# Mutational analysis of a minibinder against a Bacillota arsenite methyltransferase

The target is an arsenite methyltransferase from Bacillota, possibly a single domain of the protein.

Target sequence: MNINYDKYIKVENDIYKGVEKISVPSSTDIGNEQLDKGLDWLCENTDKLLDFGCGSGSMLFSCALRGVKELIGIDMSDEGIKLCNNRAKLMKLGSYKFIQGTVNELNLIEDNSIDGAILSNVIDNIAPNDSMEVLKQIRRIVKKSGKILIKLNPYIKEDQIKEYNIKTIEGNLLDDGLLLWNQTTEEWRTLLLQYFNEKEYVDVYFKEYDQYNRMFLMINE

Starting binder, 91 residues: MKNKDINKELQKELDKVVKKMRKAMKKSSPEEYEKPAKELYEELLKIFKAIFKAAKEKPSKFTAVRRLADHFQEEARDVLDEIKKELKKKK

This is the structural model for those sequences.
């Protein structure tokens, strides 16, 4: 099934468009202890890191402050990438490359060439076929024993889909203002284990929203 | 209130707060904007709680609202961290 991403790219662009005040992090504190621990693990002994779906670059900038030297970001949002480049000019650490693109732009990265990758709220926010292609490409480009941090939006139950009038595109593919491939934690684990080995799973609690995200710390084979 | 109207109204309020913080930082010494920065951060927290409550009570774009809120929370944290760092340089 082919999904036209224009609508969702516009949602992302509207978030980043017109940001005149440009700021960058000055500490590793990402604002969540469990996510900070995941990033500490990811960045340990990591020199070259990819964030696929990097948005405005915040996770990569945090990783640069944790000692990562080469940072690659890819995002479909051209306004997000523009913001990334402007923010990178303010960073005192790290060497950055930001690419406006899709899963297709992962082809620009050589086999076994990066130490780790971030997939934060991205593989459940694109079409399933594209998500599986991302996983295939991440497995190709990340070195053996390389580290992959995957974070997912929460699962939405059937009664919540109905109660909140969340649009179903087909099956478990939803439009909840953004595209959402709505799989249970076990369904995601089963899929991810086809590509990577699981080191740890964390229910990441965001008290600001009283909401969990689902984080898989994975190791490439 | 419709999710579209909530998102638009909230984005406008967050933009106002961020703009105020930026202006204060440009013209003020660090000790002059520590209290205003804390007050603006607390205002941002109230806005985030309102977004979250609205999203839970009548969500039709819950994932998109969360993405917007995440962005503005990151921006506010970065600004506050910058202020804290400038204050440490003074002492």
């Amino acid at each position: 099934m082919n999904i036209n991403y224009d609508k969702y790219i516009k949602v992302e662009n509207d978030i980043y468009k017109g940001v005149e005040k440009i700021s960058v992090p000055s500490s590793t504190d990402i604002g969540n202890e469990q996510l900070d621990k995941g990033l500490d693990w990811l960045c340990e002994n990591t020199d070259k890191l990819l964030d696929f779906g990097c948005g405005s670059g915040s996770m990569l900038f945090s990783c640069a402050l944790r000692g990562v030297k080469e940072l690659i970001g890819i995002d479909m949002s051209d306004e997000g990438i523009k913001l990334c480049n402007n923010r990178a000019k303010l960073m005192k650490l790290g060497s950055y490359k930001f690419i406006q693109g899709t899963v297709n732009e992962l082809n620009l990265i050589e086999d076994n060439s990066i130490d780790g990758a971030i997939l934060s709220n991205v593989i459940d926010n694109i079409a399933p076929n594209d998500s599986m292609e991302v996983l295939k490409q991440i497995r190709r480009i990340v070195k053996k024993s390389g580290k992959i941090l995957i974070k997912l939006n929460p699962y939405i139950k059937e009664d919540q889909i109905k109660e909140y009038n969340i649009k179903t595109i087909e099956g478990n593919l939803l439009d909840d203002g953004l595209l959402l491939w709505n799989q249970t934690t076990e369904e995601w684990r089963t899929l991810l284990l086809q590509y990577f080995n699981e080191k740890e799973y964390v229910d990441v609690y965001f008290k600001e929203y009283d909401q969990y995200n689902r984080m898989f710390l994975m190791i490439n084979e | 209130m419709k999710n579209k109207d909530i998102n638009k109204e909230l984005q406008k309020e967050l933009d106002k707060v961020v703009k105020k913080m930026r202006k204060a930082m440009k013209k003020s010494s660090p000790e002059e904007y520590e209290k205003p920065a804390k007050e603006l951060y607390e205002e941002l927290l109230k806005i985030f709680k309102a977004i979250f409550k609205a999203a839970k009570e009548k969500p039709s774009k819950f994932t998109a609202v969360r993405r917007l809120a995440d962005h503005f929370q990151e921006e506010a944290r970065d600004v506050l961290d910058e202020i804290k760092k400038e204050l440490k340089k003074k002492k």

The site spans the target's helical stretch around I15, loop residues K21–G31, and the regions around Y164, D176 and Y209. The binder faces it mainly with helix 3. Nothing here has been made or assayed, and all structures and outcomes are computed.

Each trial mutates the current lead, initially the starting binder. Target residues are marked as such; all others belong to the binder.

## Trial 1

R22H, E74K, D78N and E82K are combined. R22 packs against target K21, E74 hydrogen-bonds to target S58, D78 pairs with target R87, and E82 has no steady partner. The predicted consequence for complex formation is a loss. No reliable pose emerges; removing helix 3 acids near an arginine may contribute.

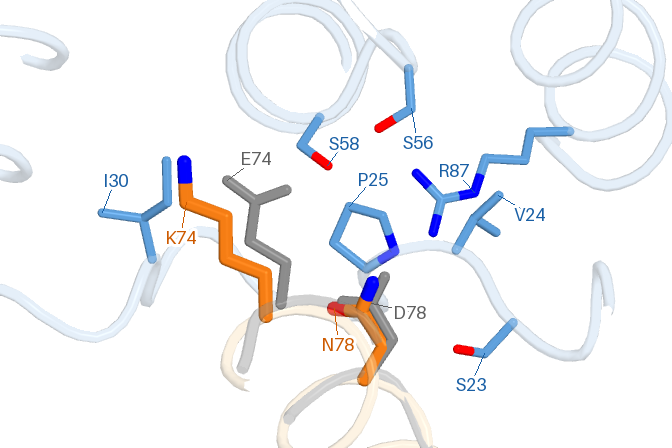
D78N and E74K near target S58 and R87, with old side chains gray, new ones orange and target residues blue. These views use one predicted model apiece and draw its polar contacts as dashes; the text goes by what most predictions agree on, which may be fewer bonds.

## Trial 2

N3L changes a non-contacting helix 1 residue, while R67K and D78E alter the salt-bridge partners of target E12 and R87. The set is predicted to favor binding and becomes the current lead. L3 packs on target I15, and both bridges persist, although K67 forgoes hydrogen bonds to target N121 and N125. The longer E78 also reaches target S23, plausibly adding to the gain.

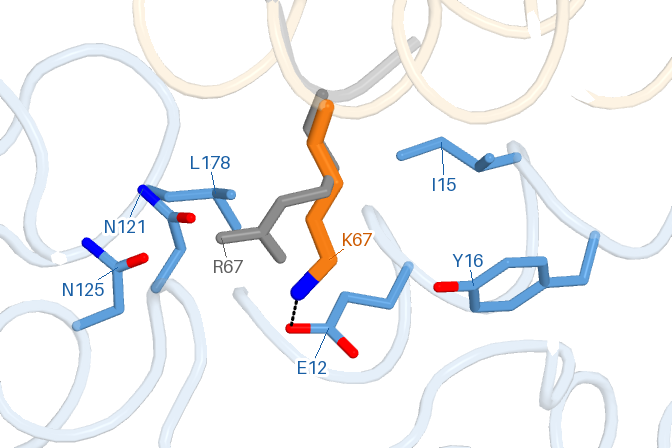
R67K among target E12, I15, N121, N125 and L178.

## Trial 3

L45R, F52A and R77A replace side chains resting on target E208, Y209 and G31, respectively. The variant shows a large loss in predicted affinity. Its placement is uncertain, perhaps because the alanines strip away packing surface.

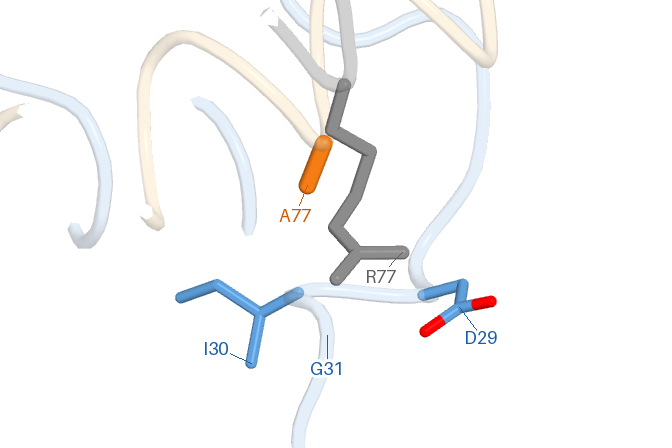
R77A beside target D29, I30 and G31.

## Trial 4

L3E, R66G and E78T alter contacts with target I15, Y209/Q211 and S23/R87, respectively. Modelling suggests they severely impair binding. No dependable complex forms; threonine cannot keep the salt bridge, and glycine may weaken helix 3.

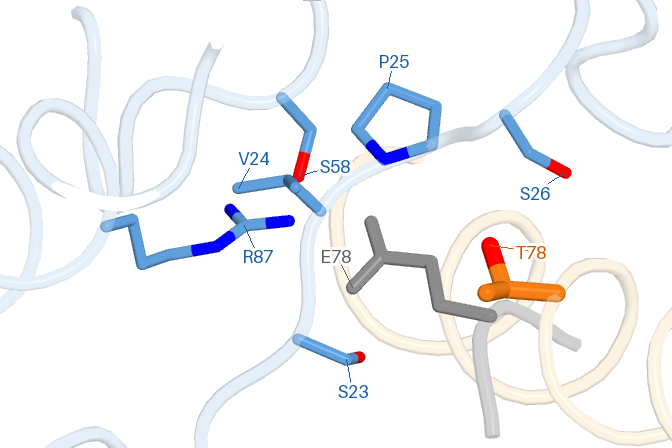
E78T near target S23–S26 and R87.

## Trial 5

D70S, E75D and R77K all lie in helix 3. D70 hydrogen-bonds to target Y209, E75 grazes target V19, K21 and S23, and R77 rests on target G31. Predicted affinity falls far below the current lead's. K77 gains a salt bridge to target D29, but S70 and R66 largely release target Y209, which may cost more.

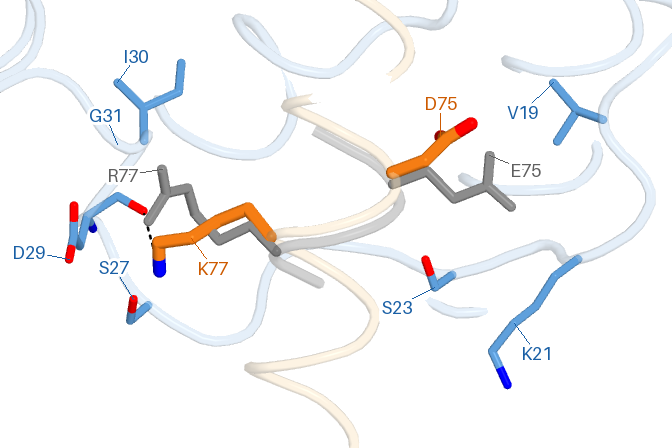
R77K and E75D near target V19, K21 and D29–G31.

## Trial 6

E42Q, K56L and Q73E affect a non-contacting residue, a loop contact with target Y164, and packing on target E208/Y209, respectively. The binder is predicted to be less potent. L56 and S60 leave target Y164, and E73, despite bonding to target Y209, likely repels target E208.

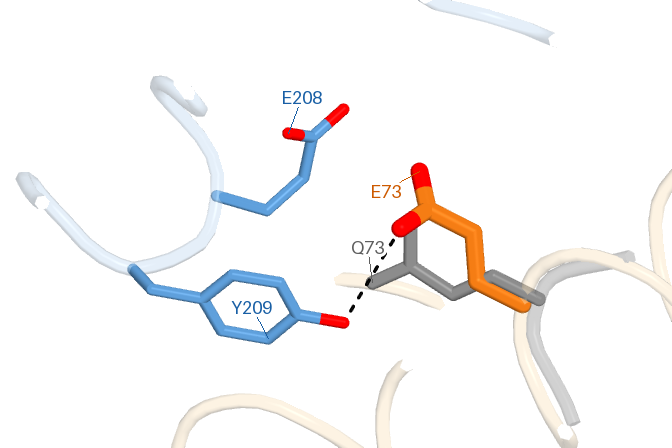
Q73E beside target E208 and Y209.

## Trial 7

N7A, E42D, E74A and R77Q are combined. N7 hydrogen-bonds to the target I15 backbone, E42 is free, and E74 and R77 touch target S58 and G31. The computed consequence for complex formation is a large loss. The pose is unresolved, possibly because neither alanine can preserve a side-chain hydrogen bond.

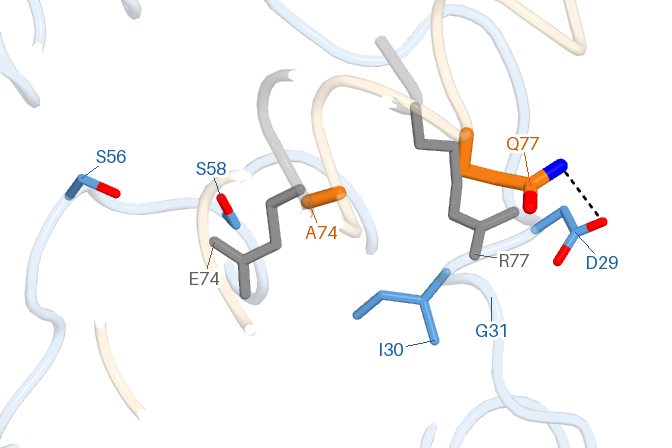
R77Q and E74A near target D29–G31, S56 and S58.

## Trial 8

N7K, R66L and Q73M replace partners of the target I15 backbone, Y209/Q211 and E208/Y209, respectively. The predicted influence on binding is about neutral, and the current lead stays. K7 bonds to the backbone of target D14, I15 and K17, while L66 and M73 pack on target Y209. Lost hydrogen bonds from positions 66 and 71 may offset the additions.

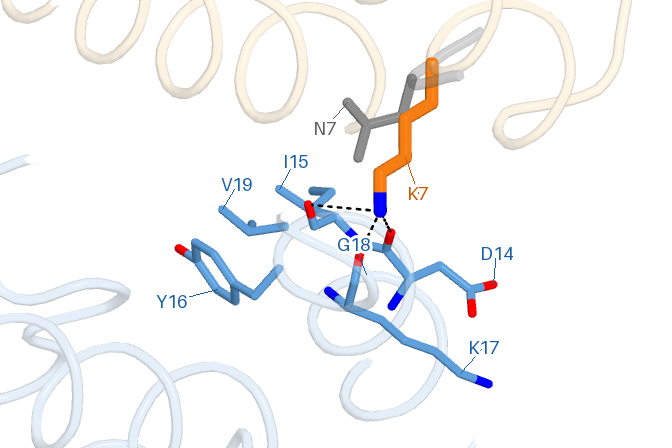
N7K alongside target D14–V19.

## Trial 9

T63K, H71L, V79L and K85Y span helix 3. T63 hydrogen-bonds to target D176, H71 contacts target I15, Y16, V19 and S56, and V79 and K85 skim target S23 and S26. Predicted affinity drops sharply. No credible pose remains; lysine may crowd the loop around target D176.

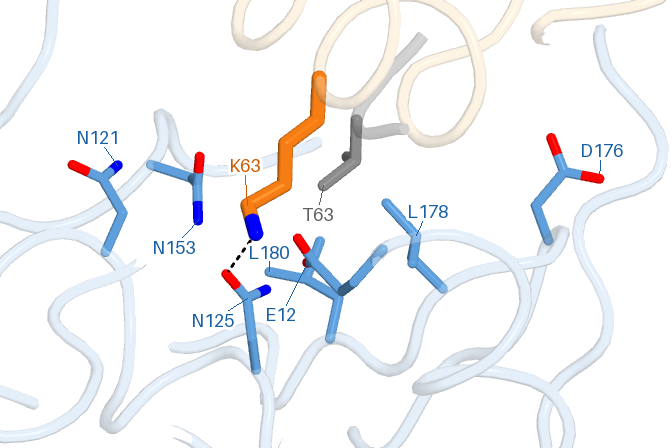
T63K near target E12, D176 and L178.

## Trial 10

F62K, A69W and D70I replace a contact with target D176/Q211 and both residues' packing on target Y209. The model indicates impaired binding. The pose shifts, with W69 lying on target E208 and I70 only brushing target S58. Added bulk and lost hydrogen bonding probably unseat target Y209.

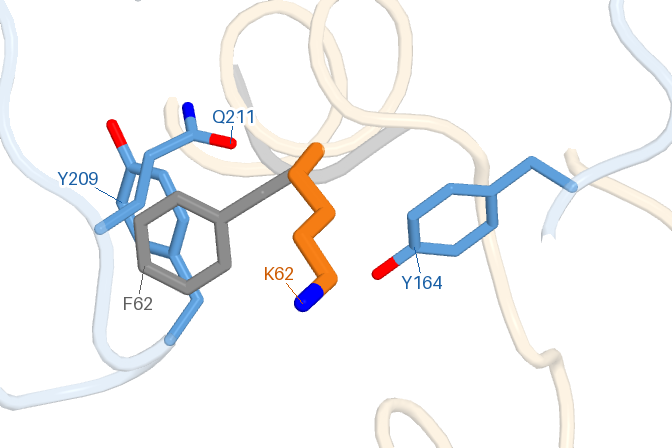
F62K near target Y164, Y209 and Q211, with the old binder superposed on the new pose.

## Trial 11

H71F, E75D and E82D change the histidine against target I15, Y16 and S56 and shorten acids with little or no contact. Computed affinity trails the current lead's by a wide margin. Docking is uncertain, perhaps because phenylalanine is larger than histidine and lacks its polar nitrogens.

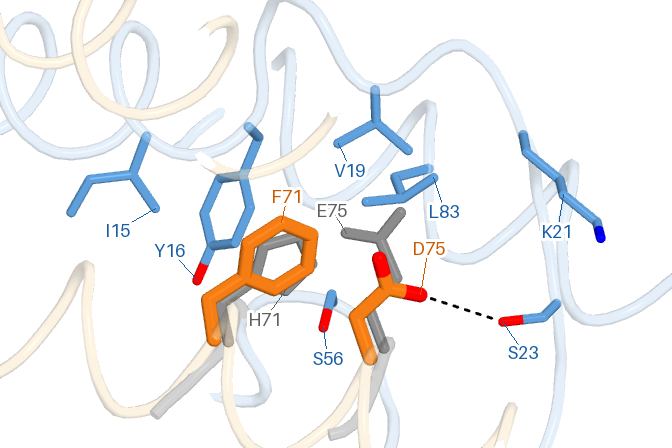
H71F and E75D near target I15, Y16, K21 and S56.

## Trial 12

K61D, R77T and E78K alter a glancing contact with target D176/G177, packing on target G31, and the bridge to target R87. The binder is expected to be far less potent. No pose is trustworthy; D61 and K78 would plausibly face like charges at target D176 and R87.

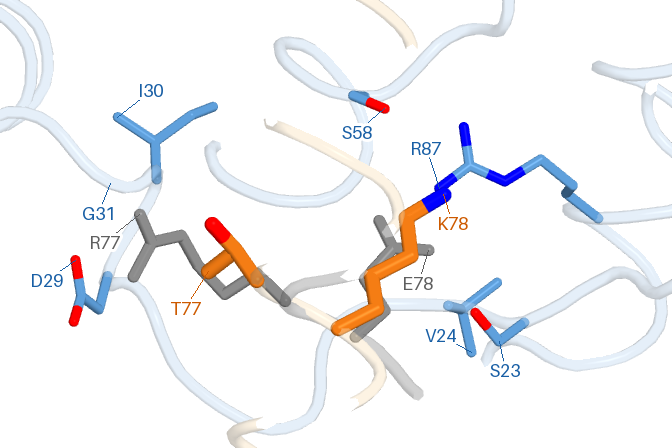
E78K and R77T near target S23, D29–G31 and R87.

## Trial 13

N7K, K49S and D81E replace a bond to the target I15 backbone and marginal contacts with target E208 and S26/S27. The predicted consequence for complex formation is a large gain, making this the current lead. K7 engages the target backbone as in trial 8, S49 hydrogen-bonds to the target E208 backbone, and E81 stays peripheral. Anchoring helices 1 and 2 together may explain the gain, though no mutation is isolated.

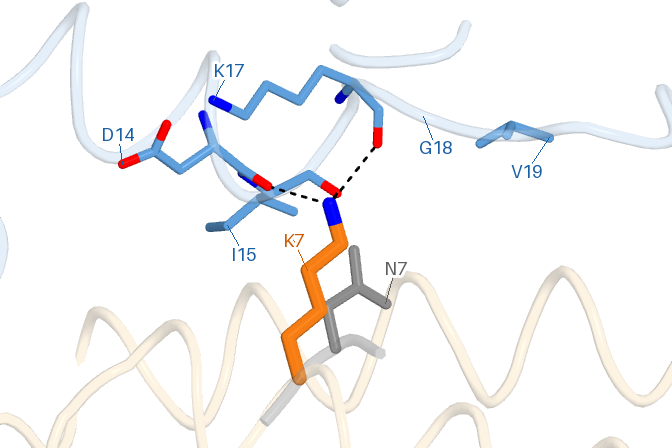
N7K beside target D14, I15 and K17.

## Trial 14

L45R, T63G, R66K and A69I are combined. L45 now has no steady partner, T63 binds target D176, R66 touches target F206, Y209 and Q211, and A69 meets target Y209. The set is predicted to favor binding and becomes the current lead. R45 pairs with target E208, and E42 with target K207. G63 keeps the backbone bonds to target D176, while K66, I69 and D70 surround target Y209. The new salt bridges likely help, so L45R's company may explain trial 3.

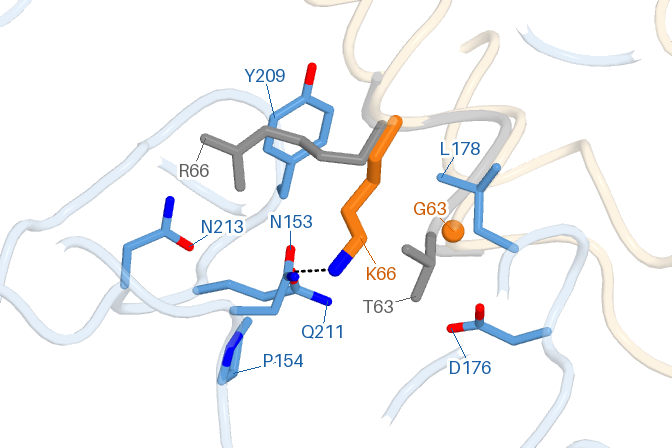
R66K and T63G near target D176, L178, Y209 and Q211.

## Trial 15

R45K, H71V and R77Y alter the bridge to target E208, packing on target I15/Y16, and a bond to the target I30 backbone. The variant suffers a large loss in modelled affinity. V71 still packs, but K45 loses the bridge and Y77 bonds to target D29 instead. Both arginines may offer geometry their replacements lack.

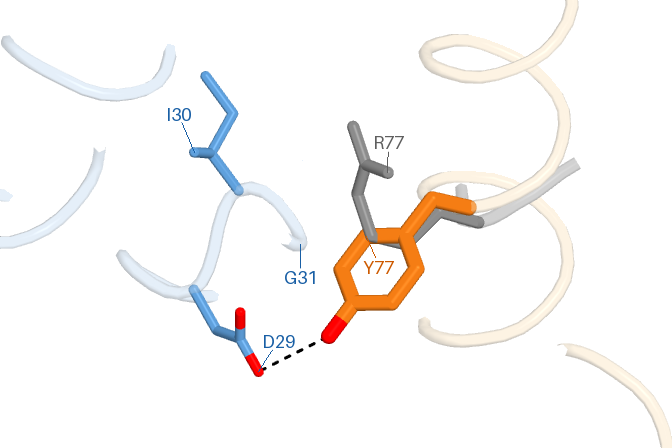
R77Y against target D29, I30 and G31.

## Trial 16

K2S and I83V change non-contacting residues, while F62L and Q73L replace partners of target Y164 and E208. They make little predicted difference to binding, and the current lead stays. L62 makes a backbone bond with target D176 and L73 still packs on target E208, suggesting some tolerance at both positions.

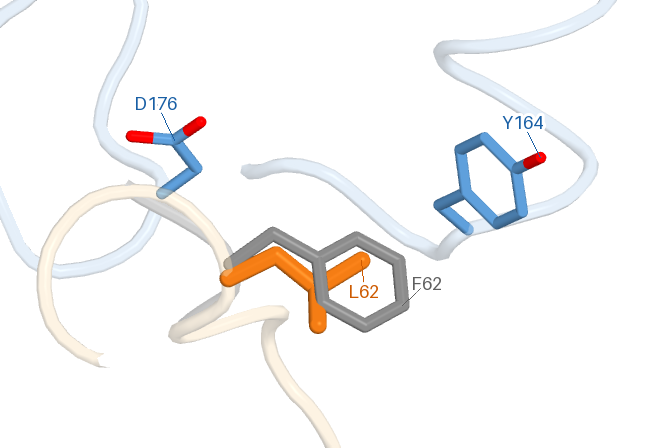
F62L near target Y164 and D176.

## Trial 17

R45E, F62Y and L68F affect contacts with target K207/E208, Y164 and I15, respectively. Predicted affinity lies far below the current lead's. Both aromatics pack, but E45 faces target E208 and the E42 bridge disappears, making charge repulsion a likely cause.

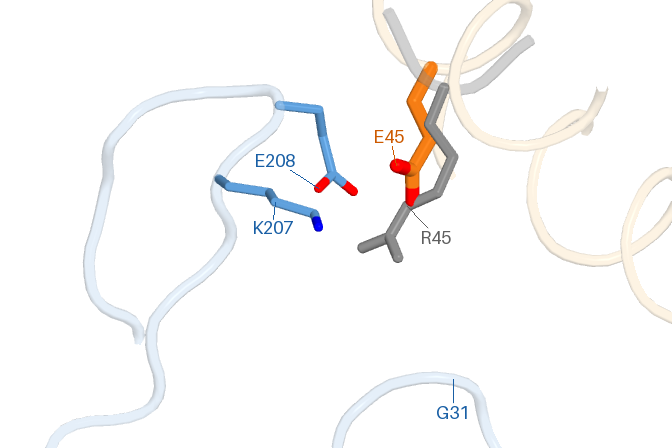
R45E near target K207 and E208.

## Trial 18

R45K, A64P, E82D and K85M alter the bridge to target E208, packing on target G177, a faint contact with target S23, and a bond to target S26. The binder is predicted to be less potent. P64 adds packing on target V11 and L178, but K45 again loses the bridge, M85 disengages and S60 leaves target Y164. These losses probably outweigh the packing.

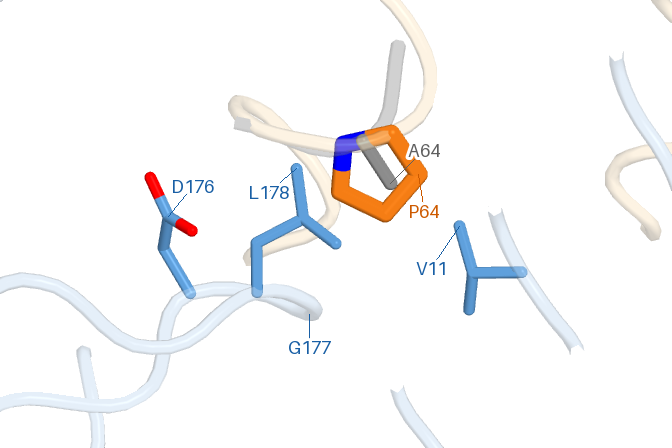
A64P near target V11 and D176–L178.

## The best design and what the target favors

The best design comes from trial 14, with far stronger predicted binding than the start. It carries N3L, N7K, L45R, K49S, T63G, R66K, K67 in place of arginine, A69I, D78E and D81E.

Final sequence: MKLKDIKKELQKELDKVVKKMRKAMKKSSPEEYEKPAKELYEELRKIFSAIFKAAKEKPSKFGAVKKLIDHFQEEAREVLEEIKKELKKKK

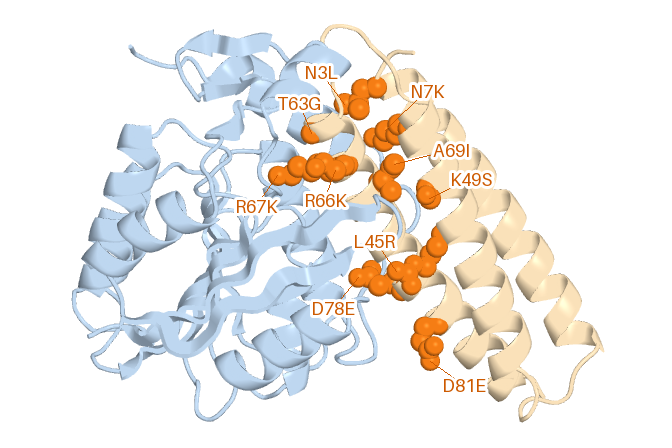
The final complex, with the target pale blue, the binder pale orange and mutated side chains as orange spheres.

Because mutations always come in groups, individual preferences are inferences. Along helix 3, the predictions favor a small residue at 63, whose backbone meets target D176, and a cation at 67 for target E12. They favor K66, I69 and D70 around target Y209, histidine at 71 against target I15/Y16, and glutamates at 74 and 78 for target S58 and R87. Arginine is preferred at 77, beside target I30/G31.

On the flanks, they favor K7 at the target D14–K17 backbone, F52 on target Y209, and E42, R45 and S49 at target K207/E208. They disfavor acids facing target E208, loss of the acid at 78, tryptophan at 69, and replacement of D70, H71 or R77.